The target is a bacterial Ig-like domain-containing protein from Bacillales, and the sequence used here may represent only one domain of it. The binder is a nanobody, a single-domain antibody of 121 residues. Residues in both chains are numbered sequentially as shown, not by an antibody scheme.

Target sequence: MKKYSLAAFCFTALILLITGCQPDDSQSTKDSDIYLTEEAPAQERPNSENGVTIKTEKAQYPTSVKDITVIIQNDSNTKYTTGIHIFLEKEVEDTWYRVPMKADSFTEPALVHPPDESSSMDFNVIDLKYELTPGKYRATLNGLAAPFEVVE

Starting nanobody: EVQLVESGGGLVQAGGSLRLSCAASGRTDSIFAIGWFRQAPGKERTFVARIIWSAGDTYYADSVKGRFTISRDNAKNTVYLQMNSLKPEDTAIYYCAAEVRYRNYFIYSYWGQGTQVTVSS

The site on the target is mostly β-strand. One group of strand residues runs through Lys55, Asp67, Thr69, Ile71 and Gln73, and another runs from Leu111 through Asp116, Glu117 and the serines 118 to 120 to Met121, Asp122 and Asn124. Loop residues Glu57, Asp75, Ile84 and His85 and helical residues Ile126 and Asp127 complete it. The surface is therefore mixed: greasy patches at Ile71, Ile84, Leu111 and Met121, a polar serine stretch, and several acidic side chains. Both the structures and the effects on binding are computed, the latter from a structure prediction model's scoring of each interface; nothing here is measured.

In each round, one or two changes are made to the best design so far, called the incumbent.

### Round 1: CDR3 positions 104 and 106

The changes are N104Y and F106L. In the starting design, binder Asn104 hydrogen-bonds through its side chain to the backbone of target Ile84, and backbone to backbone with Asp122. Phe106 packs against Ser120, Met121 and Asp122. With N104Y and F106L, the binder likely ranks above the starting design, and the pair is carried forward. Tyr104 now packs on Ile84 and His85 and keeps the backbone link to Asp122, while Leu106 keeps its neighbors and adds a backbone hydrogen bond to Ser120. The larger aromatic surface at 104 may help, but the two changes arrive together and neither can be credited alone.

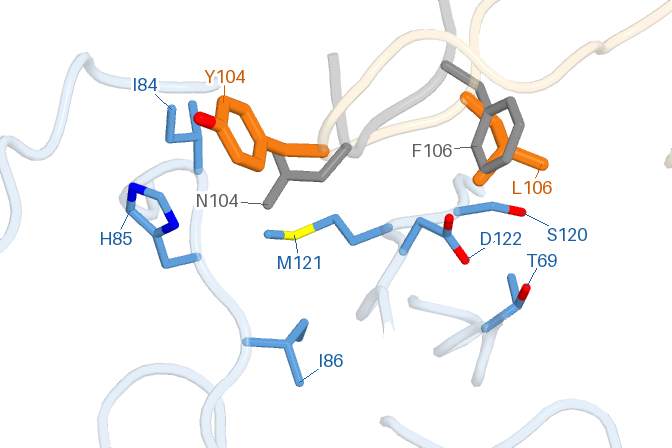
Close-up of N104Y and F106L, with the old side chains in gray, the new ones in orange and target residues including Ile84, His85, Ser120 and Asp122 in blue. Dashes in these pictures mark polar contacts in a single prediction; some don't hold up in repeat predictions, and the text doesn't count them.

### Round 2: CDR3 position 107

The change is I107A. Binder Ile107 sits near the end of CDR3 and has no steady contact with the target. I107A is predicted to make the nanobody bind the target no differently, so the incumbent stays. Ala107 also makes no steady contact, which fits a neutral result. Elsewhere, binder Arg103 gains a salt bridge with target Asp127, without a visible benefit in the prediction.

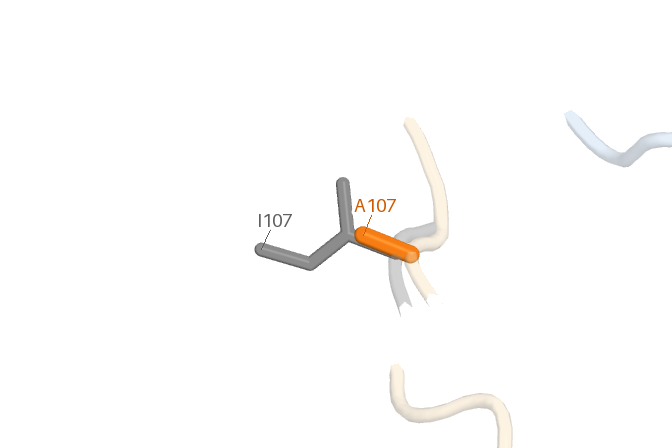
Close-up of I107A, where no target residue lies close enough to be drawn.

### Round 3: CDR2 positions 54 and 59

The changes are S54Y and Y59V. Binder Ser54 makes only marginal contact with target Glu57, whereas Tyr59 packs on Ile71 and Ser118. In the S54Y and Y59V mutant, predicted target binding is greatly diminished, and the incumbent stays. The model does not place the altered loop reliably, so there are no new contacts to interpret. Valine is smaller than tyrosine and lacks its ring, so lost packing at 59 is a plausible cause, though the bulkier Tyr54 could contribute too.

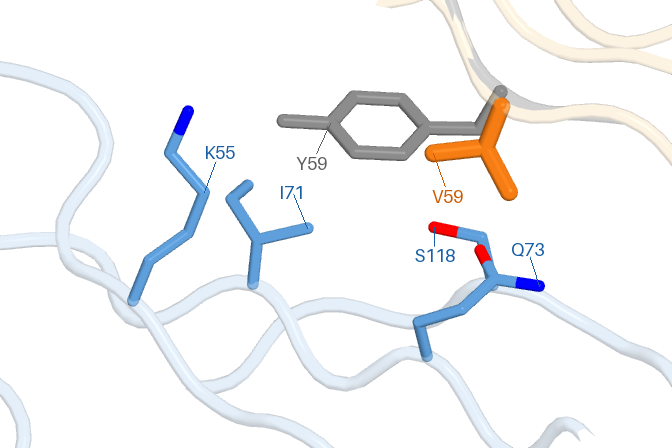
Close-up of Y59V laid onto the earlier design's pose, with target residues Lys55, Ile71, Gln73 and Ser118.

### Round 4: CDR3 positions 99 and 101

The changes are E99A and R101Y. Binder Glu99 hydrogen-bonds to target Ser120. Arg101 forms salt bridges with Asp67 and Asp122, packs on Asp67 and hydrogen-bonds to Thr69. The effect of E99A and R101Y on binding is predicted to be strongly detrimental, and neither change is kept. No trustworthy placement emerges for either new residue. Tyrosine cannot replace arginine's positive charge between two aspartates, and alanine cannot make glutamate's side-chain hydrogen bond. Either loss could matter, and this round does not separate them.

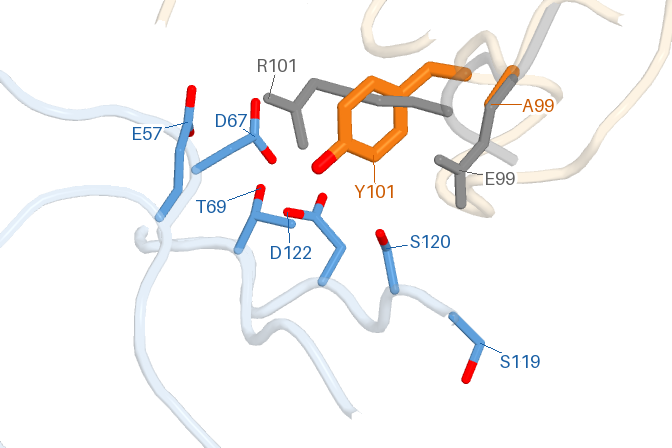
Close-up of E99A and R101Y laid onto the earlier design's pose, with target residues including Asp67, Thr69, Ser120 and Asp122.

### Round 5: CDR2 position 57 and CDR3 position 105

The changes are D57T and Y105F. In the incumbent, binder Asp57 forms a salt bridge with target Lys55, and Tyr105 packs on Leu111 and Met121. With D57T and Y105F, the binder likely ranks far below the incumbent, which is retained. Thr57 makes only slight contact with Lys55, and Phe105 keeps Met121 but no longer packs on Leu111. The loss of a charge pair at 57 offers one likely reason, but the contribution of Y105F remains open.

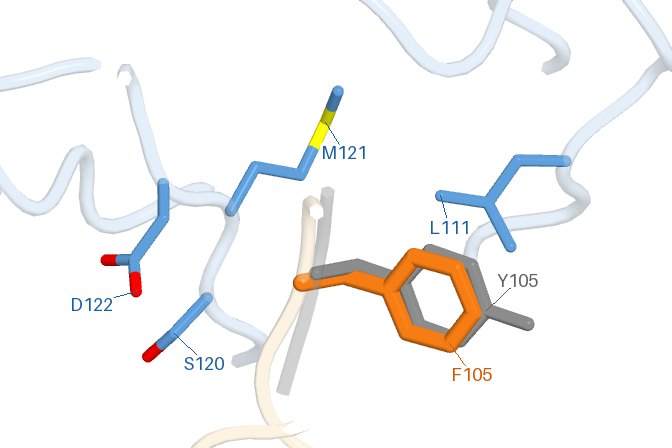
Close-up of Y105F, with target residues Leu111, Ser120, Met121 and Asp122.

### Round 6: CDR2 positions 50 and 52

The changes are R50L and I52Y. Binder Arg50 hydrogen-bonds to Ser118 and Ser120 and to the backbone of Ser119, and packs along Ser118 and Ser119. Ile52 lies at the edge of contact with Glu57 and Ile71. R50L and I52Y together are predicted to make the nanobody bind the target much worse, and the incumbent stands. The resulting interface is too uncertain to read. Leucine's side chain cannot hydrogen-bond to the serines, a likely part of the loss, but I52Y is not tested separately here.

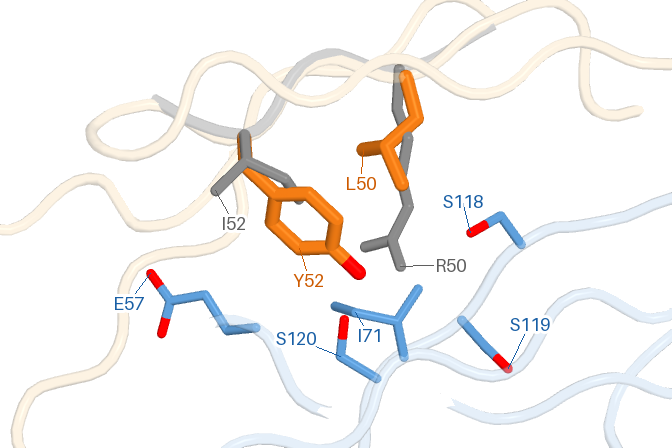
Close-up of R50L and I52Y laid onto the earlier design's pose, with target residues Glu57, Ile71, Ser118, Ser119 and Ser120.

### Round 7: CDR2 position 59 and CDR3 position 104

The changes are Y59F and Y104W. Binder Tyr59 packs on target Ile71 and Ser118. Tyr104 packs on Ile84 and His85 and shares a backbone-to-backbone hydrogen bond with Asp122. In the Y59F and Y104W mutant, predicted target binding is diminished, plainly but not drastically, and the incumbent stays. Phe59 retains both of its predecessor's contacts. Trp104 is left with only a slight contact to Asp122, so the loss of packing on Ile84 and His85 is the likelier explanation, although the changes are tested as a pair.

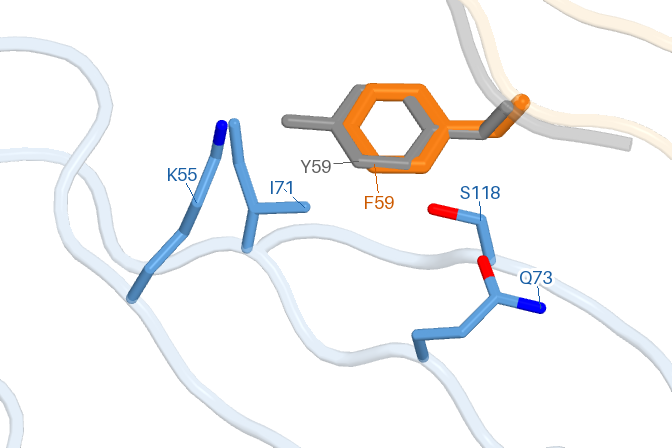
Close-up of Y59F, with target residues Lys55, Ile71, Gln73 and Ser118.

### Round 8: CDR2 position 50

The change is R50K. Binder Arg50 still holds the serine stretch through hydrogen bonds to Ser118, Ser120 and the backbone of Ser119, with packing on Ser118 and Ser119. The effect of R50K on binding is predicted to be favorable, and Lys50 enters the incumbent. Lys50 keeps the hydrogen bonds to Ser118 and Ser120 and the packing on Ser118, but loses both contacts with Ser119. Arg101's salt bridge with Asp67 also disappears. Lysine preserves the positive charge, but the contacts do not explain why it should be better than arginine.

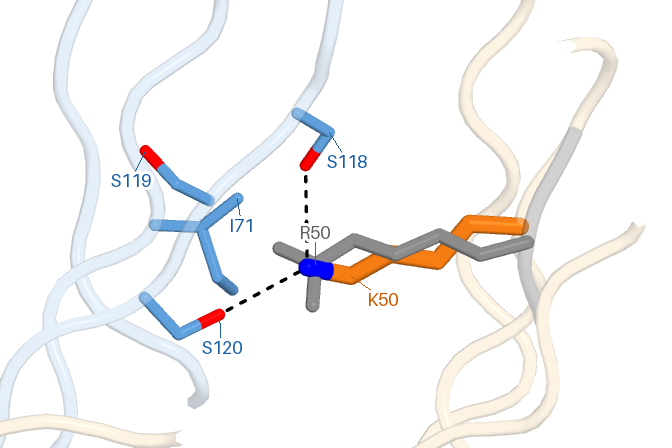
Close-up of R50K, with target residues Ile71, Ser118, Ser119 and Ser120.

### Round 9: CDR2 position 59 and CDR3 position 107

The changes are Y59F and I107A, both now tested beside Lys50. Binder Tyr59 packs on target Ile71, Gln73 and Ser118, while Ile107 has no steady contact. With Y59F and I107A, the binder likely ranks above the incumbent, and both changes are carried forward. Phe59 keeps its predecessor's neighbors and adds Lys55. Ala107 still touches nothing steadily, but Glu99 gains a hydrogen bond to the backbone of Ser120 and Arg103 a salt bridge with Asp127. Tyr105, meanwhile, loses its packing on Met121. The added contacts may outweigh that loss, but the gain belongs to the pair.

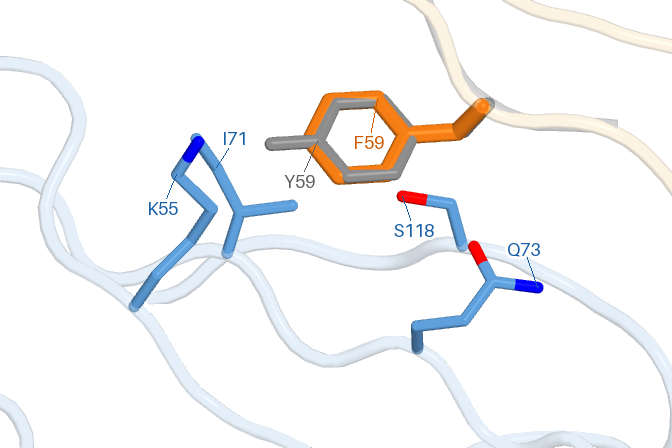
Close-up of Y59F, with target residues Lys55, Ile71, Gln73 and Ser118.

### Round 10: CDR2 position 59 and CDR3 position 101

The changes are F59W and R101E. Binder Phe59 packs on Lys55, Ile71, Gln73 and Ser118. Arg101 packs on Asp67 and Asp122, hydrogen-bonds to Thr69 and forms a salt bridge with Asp122. F59W and R101E are predicted to make the nanobody bind the target much worse, and the incumbent remains. Neither new side chain can be positioned with confidence. Glutamate would bring a negative charge toward two aspartates, a likely source of repulsion. The effect of tryptophan at 59 cannot be judged from this pair.

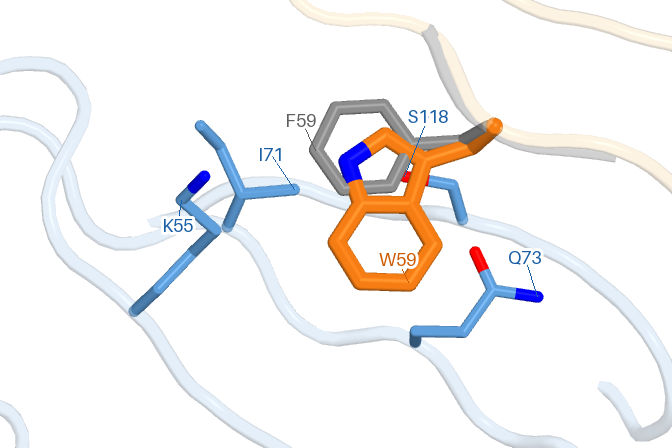
Close-up of F59W laid onto the earlier design's pose, with target residues Lys55, Ile71, Gln73 and Ser118.

### Round 11: CDR2 position 59

The change is F59Y, which restores the starting residue in the current background. Binder Phe59 packs on Lys55, Ile71, Gln73 and Ser118. In the F59Y mutant, predicted target binding is preserved, and the incumbent keeps Phe59. Tyr59 packs on the same four residues, although Glu99 loses its hydrogen bond to the backbone of Ser120. The shared aromatic ring probably accounts for the similarity. The result also cautions against crediting round 9's gain to Y59F alone.

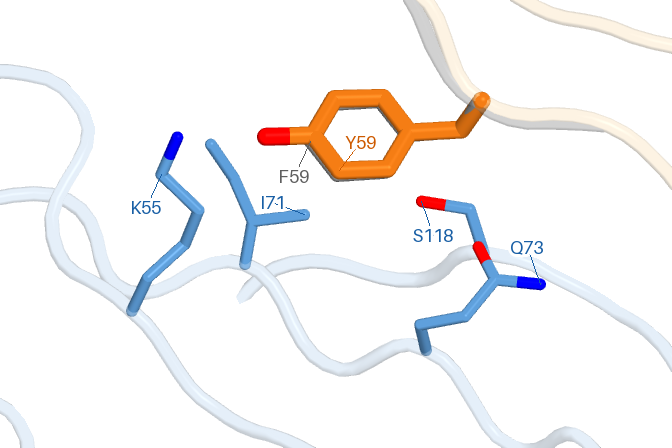
Close-up of F59Y, with target residues Lys55, Ile71, Gln73 and Ser118.

### Round 12: CDR3 position 101

The change is R101S, made alone. Binder Arg101 has the same contacts as in round 10: packing on Asp67 and Asp122, a hydrogen bond to Thr69 and a salt bridge with Asp122. The effect of R101S on binding is predicted to be strongly detrimental, and Arg101 stays. The model gives no dependable picture of Ser101's surroundings. Serine is short and uncharged, so it cannot supply the salt bridge, which probably contributes to the loss.

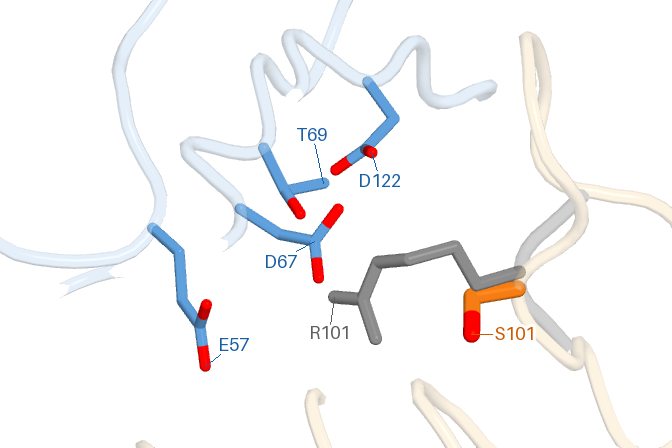
Close-up of R101S laid onto the earlier design's pose, with target residues Glu57, Asp67, Thr69 and Asp122.

### Round 13: CDR2 position 59 and CDR3 position 105

The changes are F59L and Y105I. Binder Phe59 packs on Lys55, Ile71, Gln73 and Ser118, and Tyr105 packs on Leu111. With F59L and Y105I, the binder likely ranks far below the incumbent, which is unchanged. The new contacts cannot be assigned with confidence. Both changes replace an aromatic side chain with an aliphatic one, so greasiness alone may not be enough, but the pair does not show which position matters more.

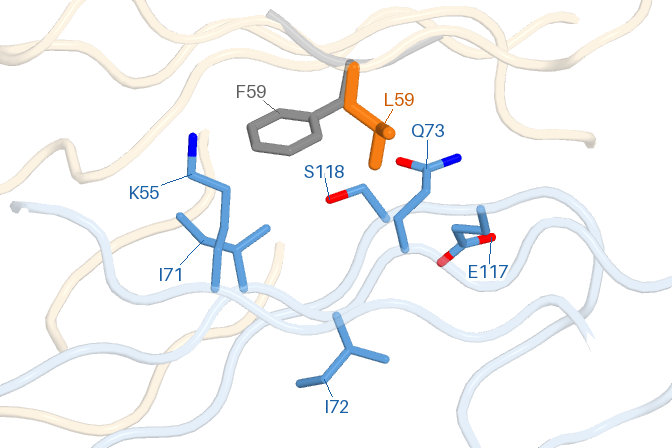
Close-up of F59L laid onto the earlier design's pose, with target residues including Lys55, Ile71, Gln73 and Ser118.

### Round 14: CDR2 position 55 and CDR3 position 99

The changes are A55N and E99S. Binder Ala55 only grazes target Glu57, while Glu99 hydrogen-bonds to both the side chain and the backbone of Ser120. A55N and E99S are predicted to make the nanobody bind the target much worse, and neither is adopted. No reliable arrangement is available for the altered residues. Serine is polar but shorter than glutamate and may not reach Ser120 in the same way; a contribution from A55N cannot be excluded.

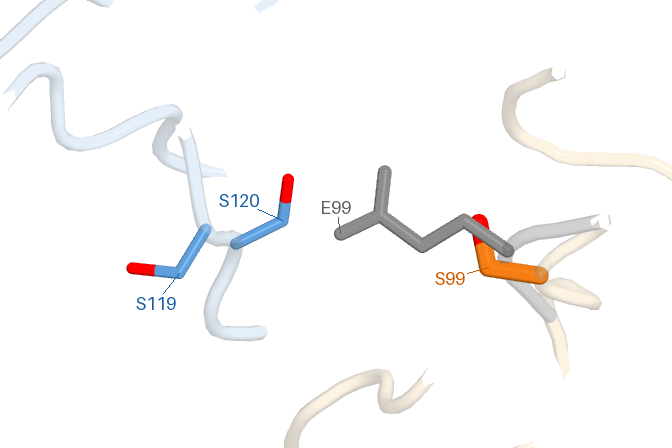
Close-up of E99S laid onto the earlier design's pose, with target residues Ser119 and Ser120.

### Round 15: CDR3 position 101

The change is R101N, again made alone. Binder Arg101 still packs on Asp67 and Asp122, hydrogen-bonds to Thr69 and pairs its charge with Asp122. In the R101N mutant, predicted target binding is greatly diminished, and the incumbent stays. Asn101 has no confidently modelled contacts. Asparagine is polar but neutral, which suggests that polarity without a positive charge is insufficient here.

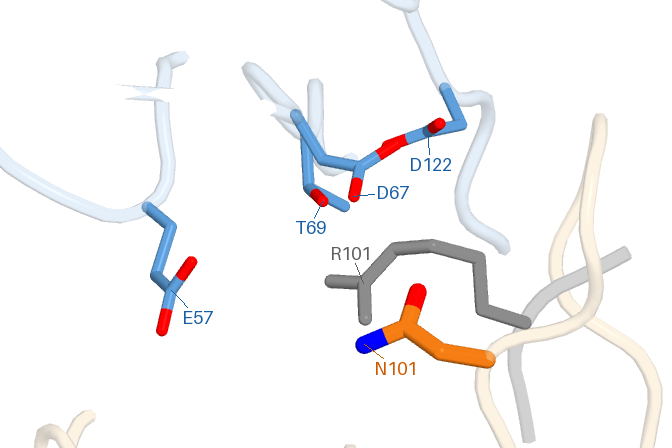
Close-up of R101N laid onto the earlier design's pose, with target residues Glu57, Asp67, Thr69 and Asp122.

### Round 16: CDR2 position 52

The change is I52K. Binder Ile52 packs on target Ile71. The effect of I52K on binding is predicted to be strongly detrimental, and Ile52 is retained. The model does not settle on a clear position for Lys52. A charged side chain is a poor match for the greasy surface of Ile71, which probably explains at least part of the loss.

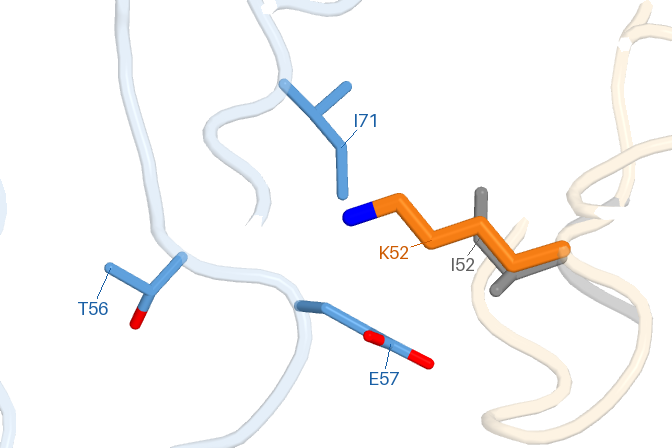
Close-up of I52K laid onto the earlier design's pose, with target residues Thr56, Glu57 and Ile71.

### The final design and what the site favors

The best design is the one reached in round 9. It differs from the start by R50K, Y59F, N104Y, F106L and I107A, and is predicted to bind far better than the starting nanobody.

Final nanobody: EVQLVESGGGLVQAGGSLRLSCAASGRTDSIFAIGWFRQAPGKERTFVAKIIWSAGDTFYADSVKGRFTISRDNAKNTVYLQMNSLKPEDTAIYYCAAEVRYRYYLAYSYWGQGTQVTVSS

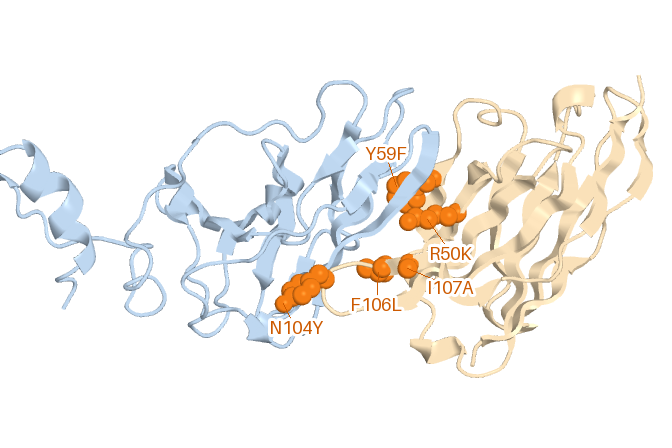
The whole final complex, with the target in pale blue, the binder in pale orange and the side chains that differ from the start as orange spheres.

The predictions favor a binder that matches this mixed surface patch by patch. The clearest requirement is arginine at binder position 101, facing Asp67, Thr69 and Asp122. Serine and asparagine each fail there alone, and tyrosine and glutamate fail within pairs. Neutral or negative replacements are best avoided.

Position 50 favors a positively charged side chain that can hydrogen-bond to Ser118 and Ser120. Lysine is preferred over arginine in a direct comparison, while leucine appears only in a failed pair. Position 52 favors isoleucine against Ile71: lysine fails alone, and tyrosine fails alongside R50L.

Position 59 suits an aromatic ring over Lys55, Ile71, Gln73 and Ser118, with phenylalanine and tyrosine nearly interchangeable. Valine, leucine and tryptophan look unpromising, but each is tested only beside another change. At 104, tyrosine packs on Ile84 and His85; its benefit arrives with Leu106, and the case against tryptophan also rests on a pair.

Glu99 at Ser120, Asp57 at Lys55 and Tyr105 at Leu111 are sensible residues to keep, though their replacements are likewise never tested alone. Position 107 makes no steady contact and tolerates alanine, so it offers more freedom. Overall, the predictions favor keeping charge opposite charge and nonpolar surface against nonpolar surface, and changing the contact residues conservatively. Contact counting has limits, however: R50K is predicted to help even as visible contacts are lost.